An arginine juts from a helix of 5-carboxymethyl-2-hydroxymuconate isomerase from Thalassospira, amid a largely helical patch of hydrophobic and acidic side chains. This patch is the target of a 65-residue minibinder with two helices. All structures here are predictions, and the outcomes are computed from them rather than measured.

Target sequence: MPQLEIEYSAQLPIKDELSKLAVDLHYVIAREADADLDSFKTRITPLENVVIGDGDAKNAMVHLDIRLLSGRINAVKFATGEAALAALIDRLEWLVGDYQVQFTVEVHDLDRENYFKHITEGPRAS

Starting binder, the initial running best: DEAELKRLERDAYQDALILYILKRRMKNADGKERKRLEKLYKRYAKEYKKIAKKVKKAEKKIKKQ

Co-folded model of the target and the binder:
């Protein structure tokens, strides 16, 4: 049950691409990690107060945290992180102008035995 | 058929993109990091070849309809 979290420097002009990026990540990670596409959830947070390195105003960041149910070997998690990083670069790099942006990805395990889920039965528009 | 072709094309695009990005990253990597990236590159290159063949086959099937 993948949980994705994107935090980014709010001054970057990338807002309109983030929903598309999230969908890209869902497909990429579902394929790499053999996870159910319908179970992905991505939260996106603009950060207004970010200090990076020497504090230069042109320093910025985009960070992706990927949390997957435990049980996958390191080789799978490595491929997932690299594929996700590639997706970030593809969607966002051309939009960042003269900012020096650090794109980073982490992959973590969720405790499989302590993860709980319920989905409501209501109708969904097709 | 058309849904299958779309899926294959998305997978091929993703593999081609990953290959491009990995090649850029390997250029500036060394040691253990470079070896890990090279291993992954070879995996995606092999996978891309298989998908490209499937795309071609699926395109032919649609043209015959």
């Amino acid at each position: 049950m993948p949980q994705l979290e994107i935090e980014y420097s709010a001054q970057l002009p990338i807002k309109d691409e983030l929903s598309k990026l999230a969908v890209d990540l869902h497909y990429v990670i579902a394929r790499e990690a053999d996870a159910d596409l319908d179970s992905f959830k991505t939260r996106i947070t603009p950060l207004e107060n970010v200090v990076i390195g020497d504090g230069d105003a042109k320093n910025a960041m985009v960070h992706l945290d990927i949390r997957l149910l435990s049980g996958r070997i390191n080789a799978v998690k490595f491929a997932t992180g690299e594929a996700a990083l590639a997706a970030l670069i593809d969607r966002l790099e051309w939009l960042v102008g003269d900012y020096q942006v650090q794109f980073t990805v982490e992959v973590h395990d969720l405790d499989r035995e302590n993860y709980f889920k319920h989905i409501t039965e209501g109708p969904r528009a097709s | 058929d058309e849904a299958e072709l779309k899926r294959l094309e998305r997978d091929a695009y993703q593999d081609a993109l990953i290959l491009y990005i990995l090649k850029r990253r390997m250029k500036n990597a060394d040691g253990k990091e470079r070896k890990r990236l090279e291993k992954l590159y070879k995996r995606y290159a092999k996978e891309y070849k298989k998908i490209a063949k499937k795309v071609k086959k699926a395109e032919k099937k649609i043209k015959k309809q």

Problem: What does Glu47→Leu, in the binder's second helix, do to the starting design?

Solution: Predicted affinity falls. Glu47 forms a salt bridge with target Arg31, although it also lies near the like-charged target Glu32. Leucine cannot supply that bridge, and the candidate has no reliably modelled position on the target.

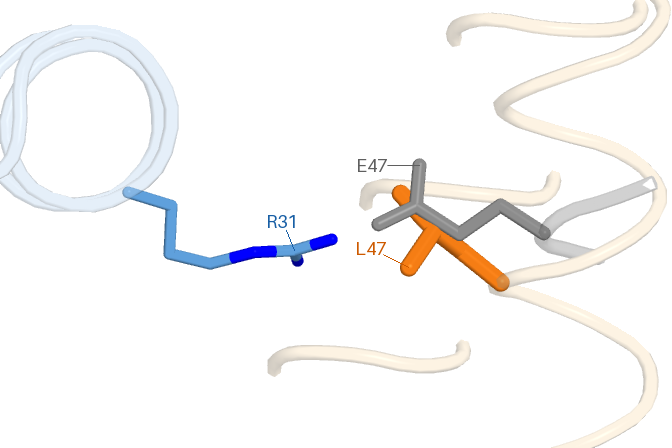
Glu47→Leu beside target Arg31, with the old side chain gray, the new one orange and target residues blue. In every panel, a dashed line is a polar contact in that particular model; some don't hold up in repeat predictions, and the text doesn't count them.

Problem: How do Arg10→Asn and Asp11→Phe, both in the first helix, compare with the starting design?

Solution: Together they bring a predicted loss. Arg10 rests against target Tyr27, whereas the shorter asparagine finds no lasting partner. Phe11 keeps the aspartate's packing and backbone hydrogen bond with target Arg31. Losing the Tyr27 contact may matter, but the two substitutions cannot be judged separately.

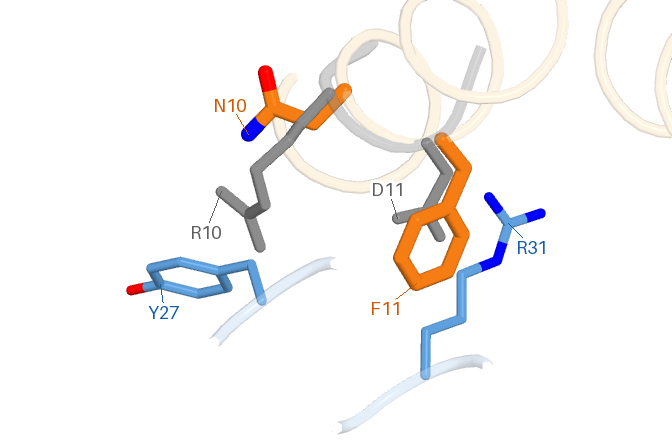
Arg10→Asn and Asp11→Phe with target Tyr27 and Arg31.

Problem: What if Arg10→Asn is paired with Gln14→Ala, also in the first helix?

Solution: This candidate is expected to be a stronger binder and becomes the running best. The binder shifts: Gln14 lies against target Val28, but Ala14 meets Tyr27 and Arg31. Binder Asn10 and Tyr13 both touch Tyr27, and binder Leu17 moves from target Asp90 to Asp24 and Val28. The small alanine plausibly lets the helix settle differently, though its contribution is not isolated.

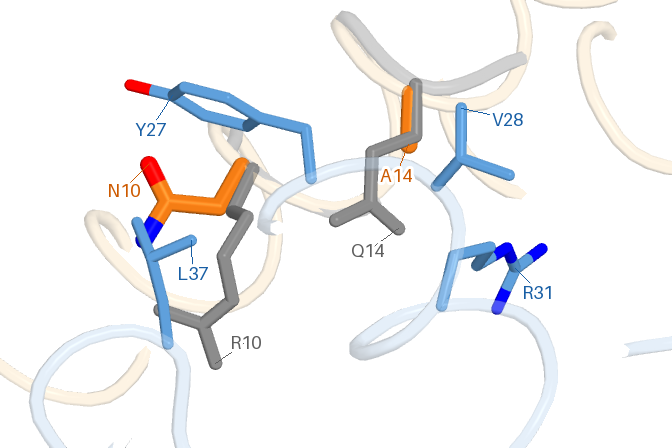
Arg10→Asn and Gln14→Ala near target Tyr27, Val28, Arg31 and Leu37, with the old binder overlaid on the new pose.

Problem: How does the running best respond to Tyr13→Leu in its first helix?

Solution: The predicted loss is large. Tyr13 packs against target Tyr27, and with leucine the binder's placement becomes uncertain. A broad aromatic ring probably suits that neighbor better than a shorter, branched side chain.

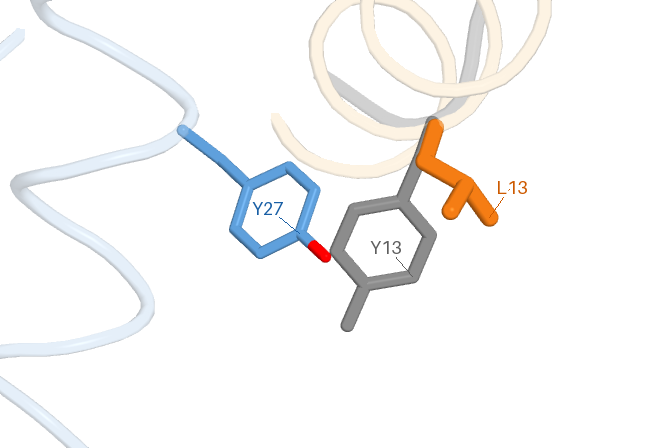
Tyr13→Leu next to target Tyr27.

Problem: What happens when Asp11→Phe is made alone on the running best?

Solution: Predicted affinity rises, and the substitution is kept. Asp11 now has a salt bridge to target Arg31. Phenylalanine gives it up but still packs against the arginine, whose flat, charged end can suit an aromatic ring. Binder Arg7 also gains a salt bridge to target Asp34. The earlier loss with Phe11 comes before the shift, suggesting that context matters.

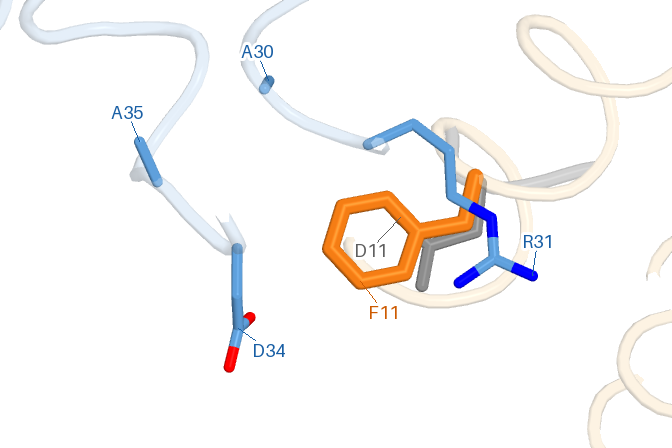
Asp11→Phe among target Ala30, Arg31, Asp34 and Ala35.

Problem: What is the effect of Ile18→Met, farther along the first helix?

Solution: It gives a predicted gain and is carried forward. Isoleucine touches target Val28, while methionine touches both Val28 and Ala83. Its flexible, unbranched chain may fit better between these hydrophobic residues. Binder Arg43 also picks up a salt bridge with target Glu32.

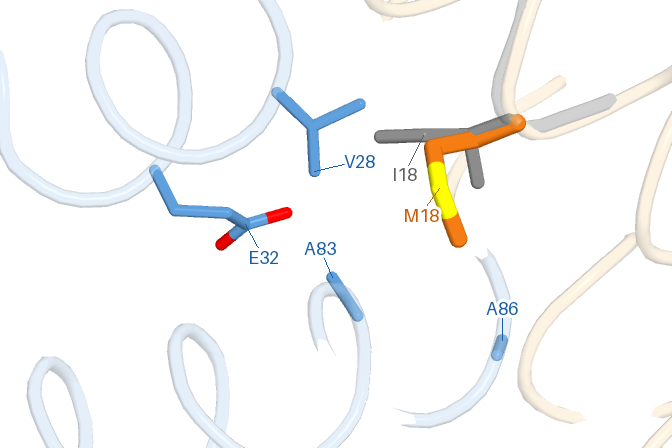
Ile18→Met with target Val28, Glu32, Ala83 and Ala86.

Problem: How does Ala14→Asp fare?

Solution: Predicted affinity falls sharply. Ala14 sits against target Tyr27 and Arg31, and the aspartate candidate yields no trustworthy complex. Despite the nearby positive charge, the spot is probably too tight for a larger group that needs water around it.

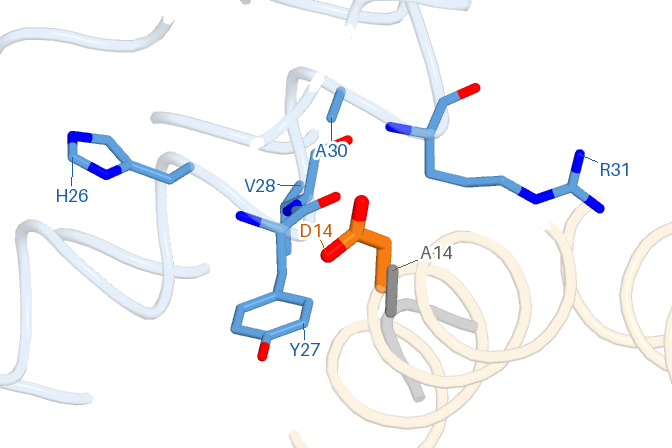
Ala14→Asp, overlaid on the earlier pose, near target His26, Tyr27, Val28, Ala30 and Arg31.

Problem: What do Leu37→Tyr and Glu47→Leu, both in the binder's second helix, do together?

Solution: The pair yields a predicted gain and joins the running best. Binder Leu37 has no consistent contact, and tyrosine only grazes target Ala86 and Ile89. Leu47 trades the glutamate's salt bridge with target Arg31 for packing and a backbone hydrogen bond. The bridge between binder Arg36 and target Glu82 disappears. Leu47 alone brings a predicted loss in the starting design, so the difference could reflect Tyr37, the intervening substitutions, or both.

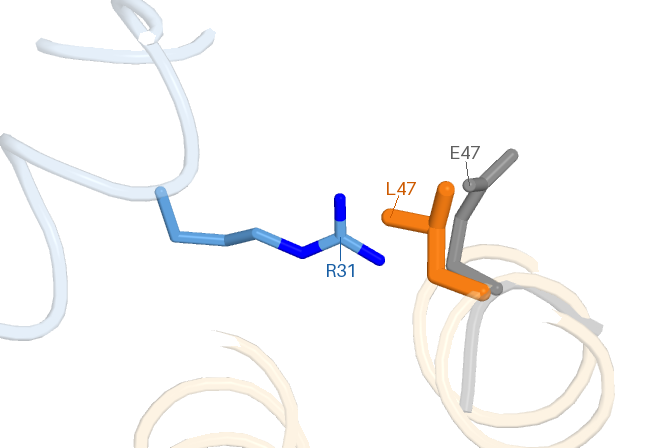
Glu47→Leu alongside target Arg31.

Problem: What follows from Asp15→Glu in the first helix?

Solution: The candidate is expected to be a much weaker binder. Asp15 both packs against target Arg31 and forms a salt bridge with it. Glutamate keeps the charge but adds a carbon, and no dependable binding arrangement emerges. The pairing seems to depend on reach as well as charge.

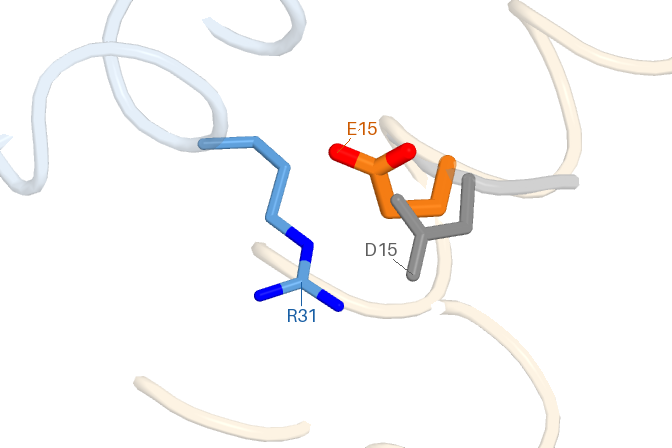
Asp15→Glu, overlaid on the earlier pose, with target Arg31.

Problem: How do Asp15→Arg and Leu47→Arg, one in each helix, affect the running best?

Solution: They produce a large predicted loss. Both original residues contact target Arg31, and with the arginines the model cannot place the binder reliably. Repulsion among positive charges is a likely cause, though neither substitution is tested alone.

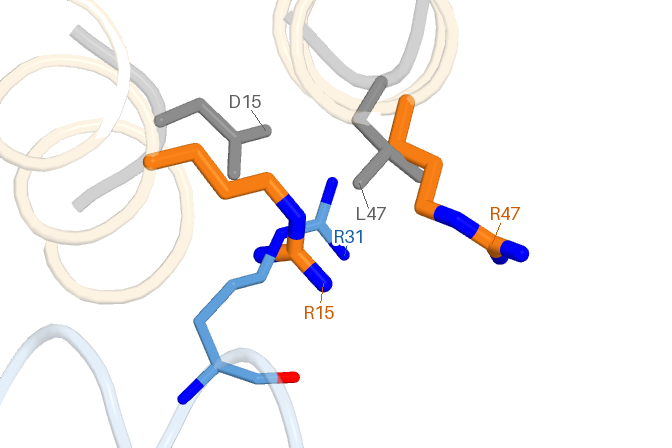
Asp15→Arg and Leu47→Arg, overlaid on the earlier pose, around target Arg31.

Problem: What comes of combining Phe11→Glu with Met18→Ile in the first helix?

Solution: Predicted affinity falls steeply. Glu11 keeps the packing on target Arg31 and adds a salt bridge, and Ile18 touches target Val28 and Ala83 just as methionine does. Binder Leu47 loses its packing against Arg31. These contacts hardly explain so large a drop, but it agrees with the earlier single substitutions favoring Phe11 and Met18.

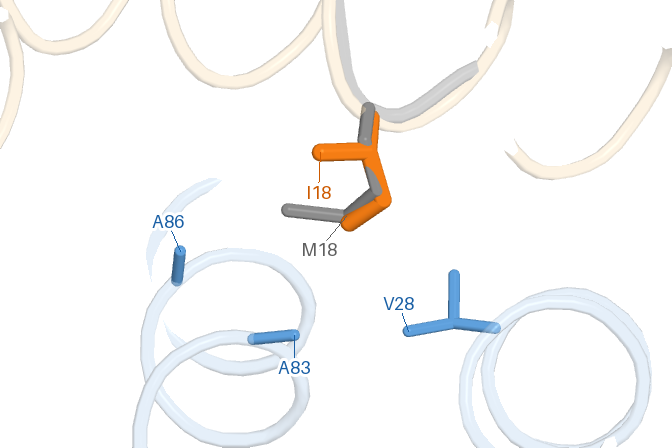
Met18→Ile among target Val28, Ala83 and Ala86.

Problem: What is the result of Ala14→Val in the first helix with Arg43→Trp in the second?

Solution: A much weaker binder is expected. Valine keeps alanine's contact with target Tyr27 but meets Val28 in place of Arg31. Tryptophan only brushes target Glu32, where Arg43 has a salt bridge. Binder Tyr13 also leaves Tyr27, although Asn10 and Phe11 make new contacts with it. Crowding at position 14, the missing bridge, or both could be responsible.

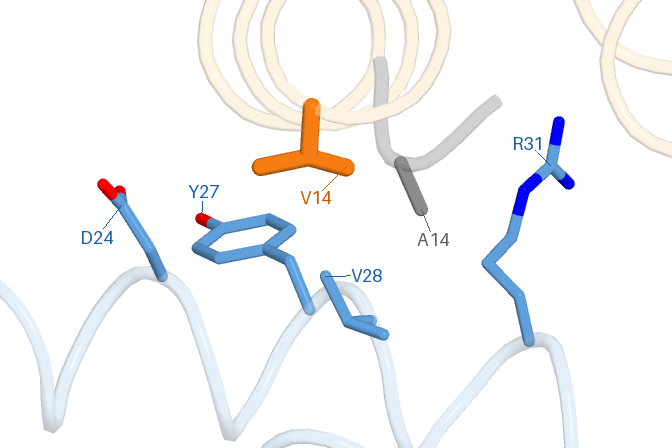
Ala14→Val near target Asp24, Tyr27, Val28 and Arg31.

Problem: What does Leu17→Asn do in the first helix?

Solution: It causes a large predicted loss. Leu17 lies against target Asp24, while asparagine holds no regular contact. Binder Tyr13 slips off target Tyr27 and Ala14 off Arg31, despite new contacts from Asn10 and Phe11. Leucine's nonpolar bulk appears to help seat the helix.

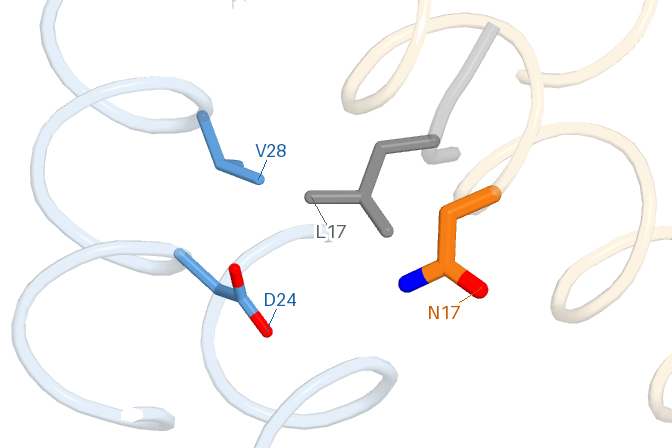
Leu17→Asn with target Asp24 and Val28.

Problem: How does Ala14→Pro compare with the running best?

Solution: Predicted affinity falls. Proline retains alanine's contacts with target Tyr27 and Arg31 and adds Val28, while binder Tyr13 gains a hydrogen bond to target Asp24. However, binder Arg7 loses its bridge to Asp34, and Leu47 its packing on Arg31. Proline is compact, but it cannot donate a backbone hydrogen bond and may strain the helix.

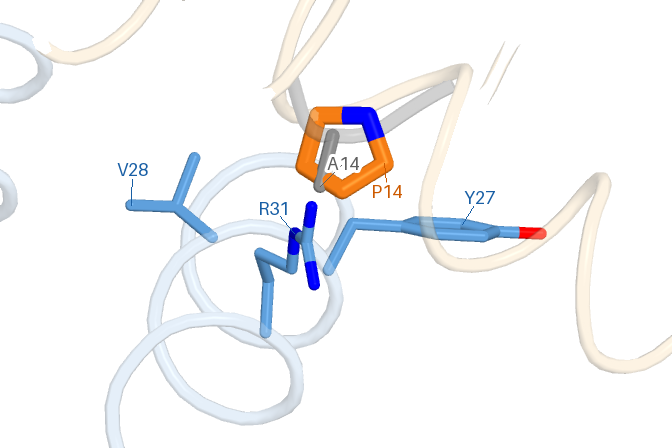
Ala14→Pro beside target Tyr27, Val28 and Arg31.

Problem: What happens with Leu17→Gly?

Solution: This candidate is expected to be a far weaker binder. Glycine removes the side chain that rests on target Asp24, and the binder's position is left in doubt. As with asparagine, lost nonpolar bulk is a plausible cause, and glycine may also loosen the helix.

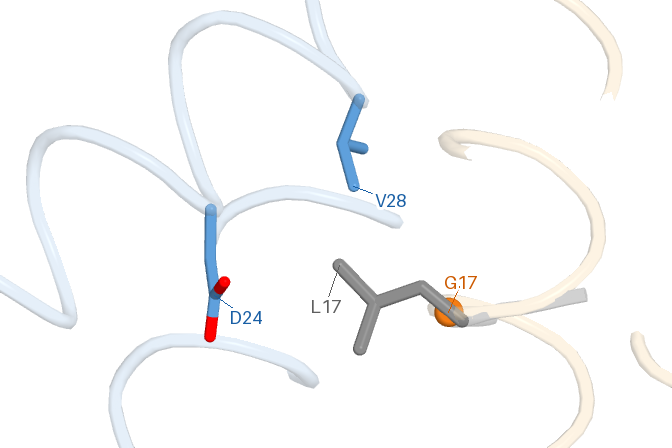
Leu17→Gly, overlaid on the earlier pose, near target Asp24 and Val28.

Problem: What is the effect of Ala14→Leu?

Solution: The result is a large predicted loss. Alanine nestles against target Tyr27 and Arg31, whereas leucine gives no convincing fit. Every replacement for Ala14 is larger and appears in a poorer candidate, which suggests there is little room here.

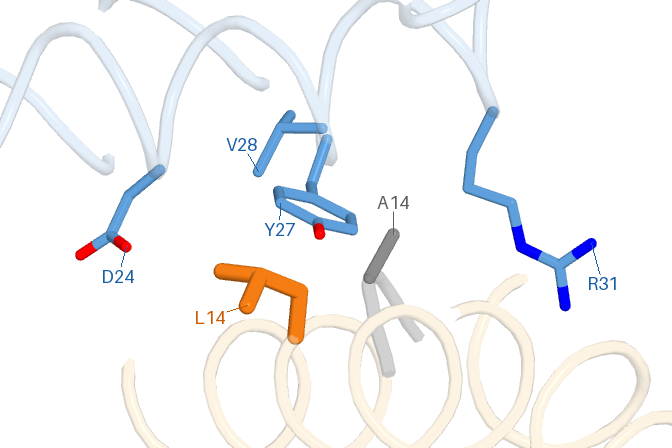
Ala14→Leu among target Asp24, Tyr27, Val28 and Arg31.

The best design overall carries Arg10→Asn, Asp11→Phe, Gln14→Ala, Ile18→Met, Leu37→Tyr and Glu47→Leu. Its interface is modelled with confidence, and it is expected to be a much stronger binder than the starting design.

Final sequence: DEAELKRLENFAYADALMLYILKRRMKNADGKERKRYEKLYKRYAKLYKKIAKKVKKAEKKIKKQ

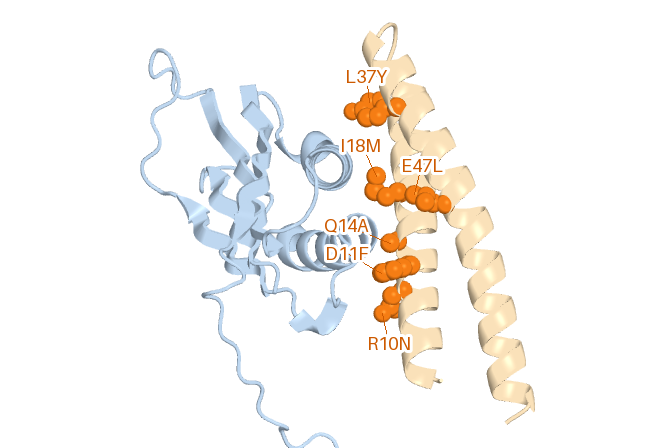
The final complex, with the target pale blue, the binder pale orange and side chains that differ from the start as orange spheres.

The predictions favor a binder that surrounds target Arg31 with a short acid at position 15, an aromatic ring at 11 and, in this setting, leucine at 47. They favor alanine at 14 and tyrosine at 13 against target Tyr27, leucine at 17 against Asp24, and methionine at 18 across Val28 and Ala83. Binder Arg7, Arg24, Arg25 and Arg43 pair with target Asp34, Asp90, Glu93 and Glu32 respectively, though none is tested individually.

The predictions disfavor enlarging position 14, lengthening Asp15, replacing Tyr13 with leucine, putting a small or polar residue at 17, and crowding Arg31 with positive charges. An extra salt bridge to Arg31 is no guarantee of a predicted gain, and close fit around it appears to matter as much as charge.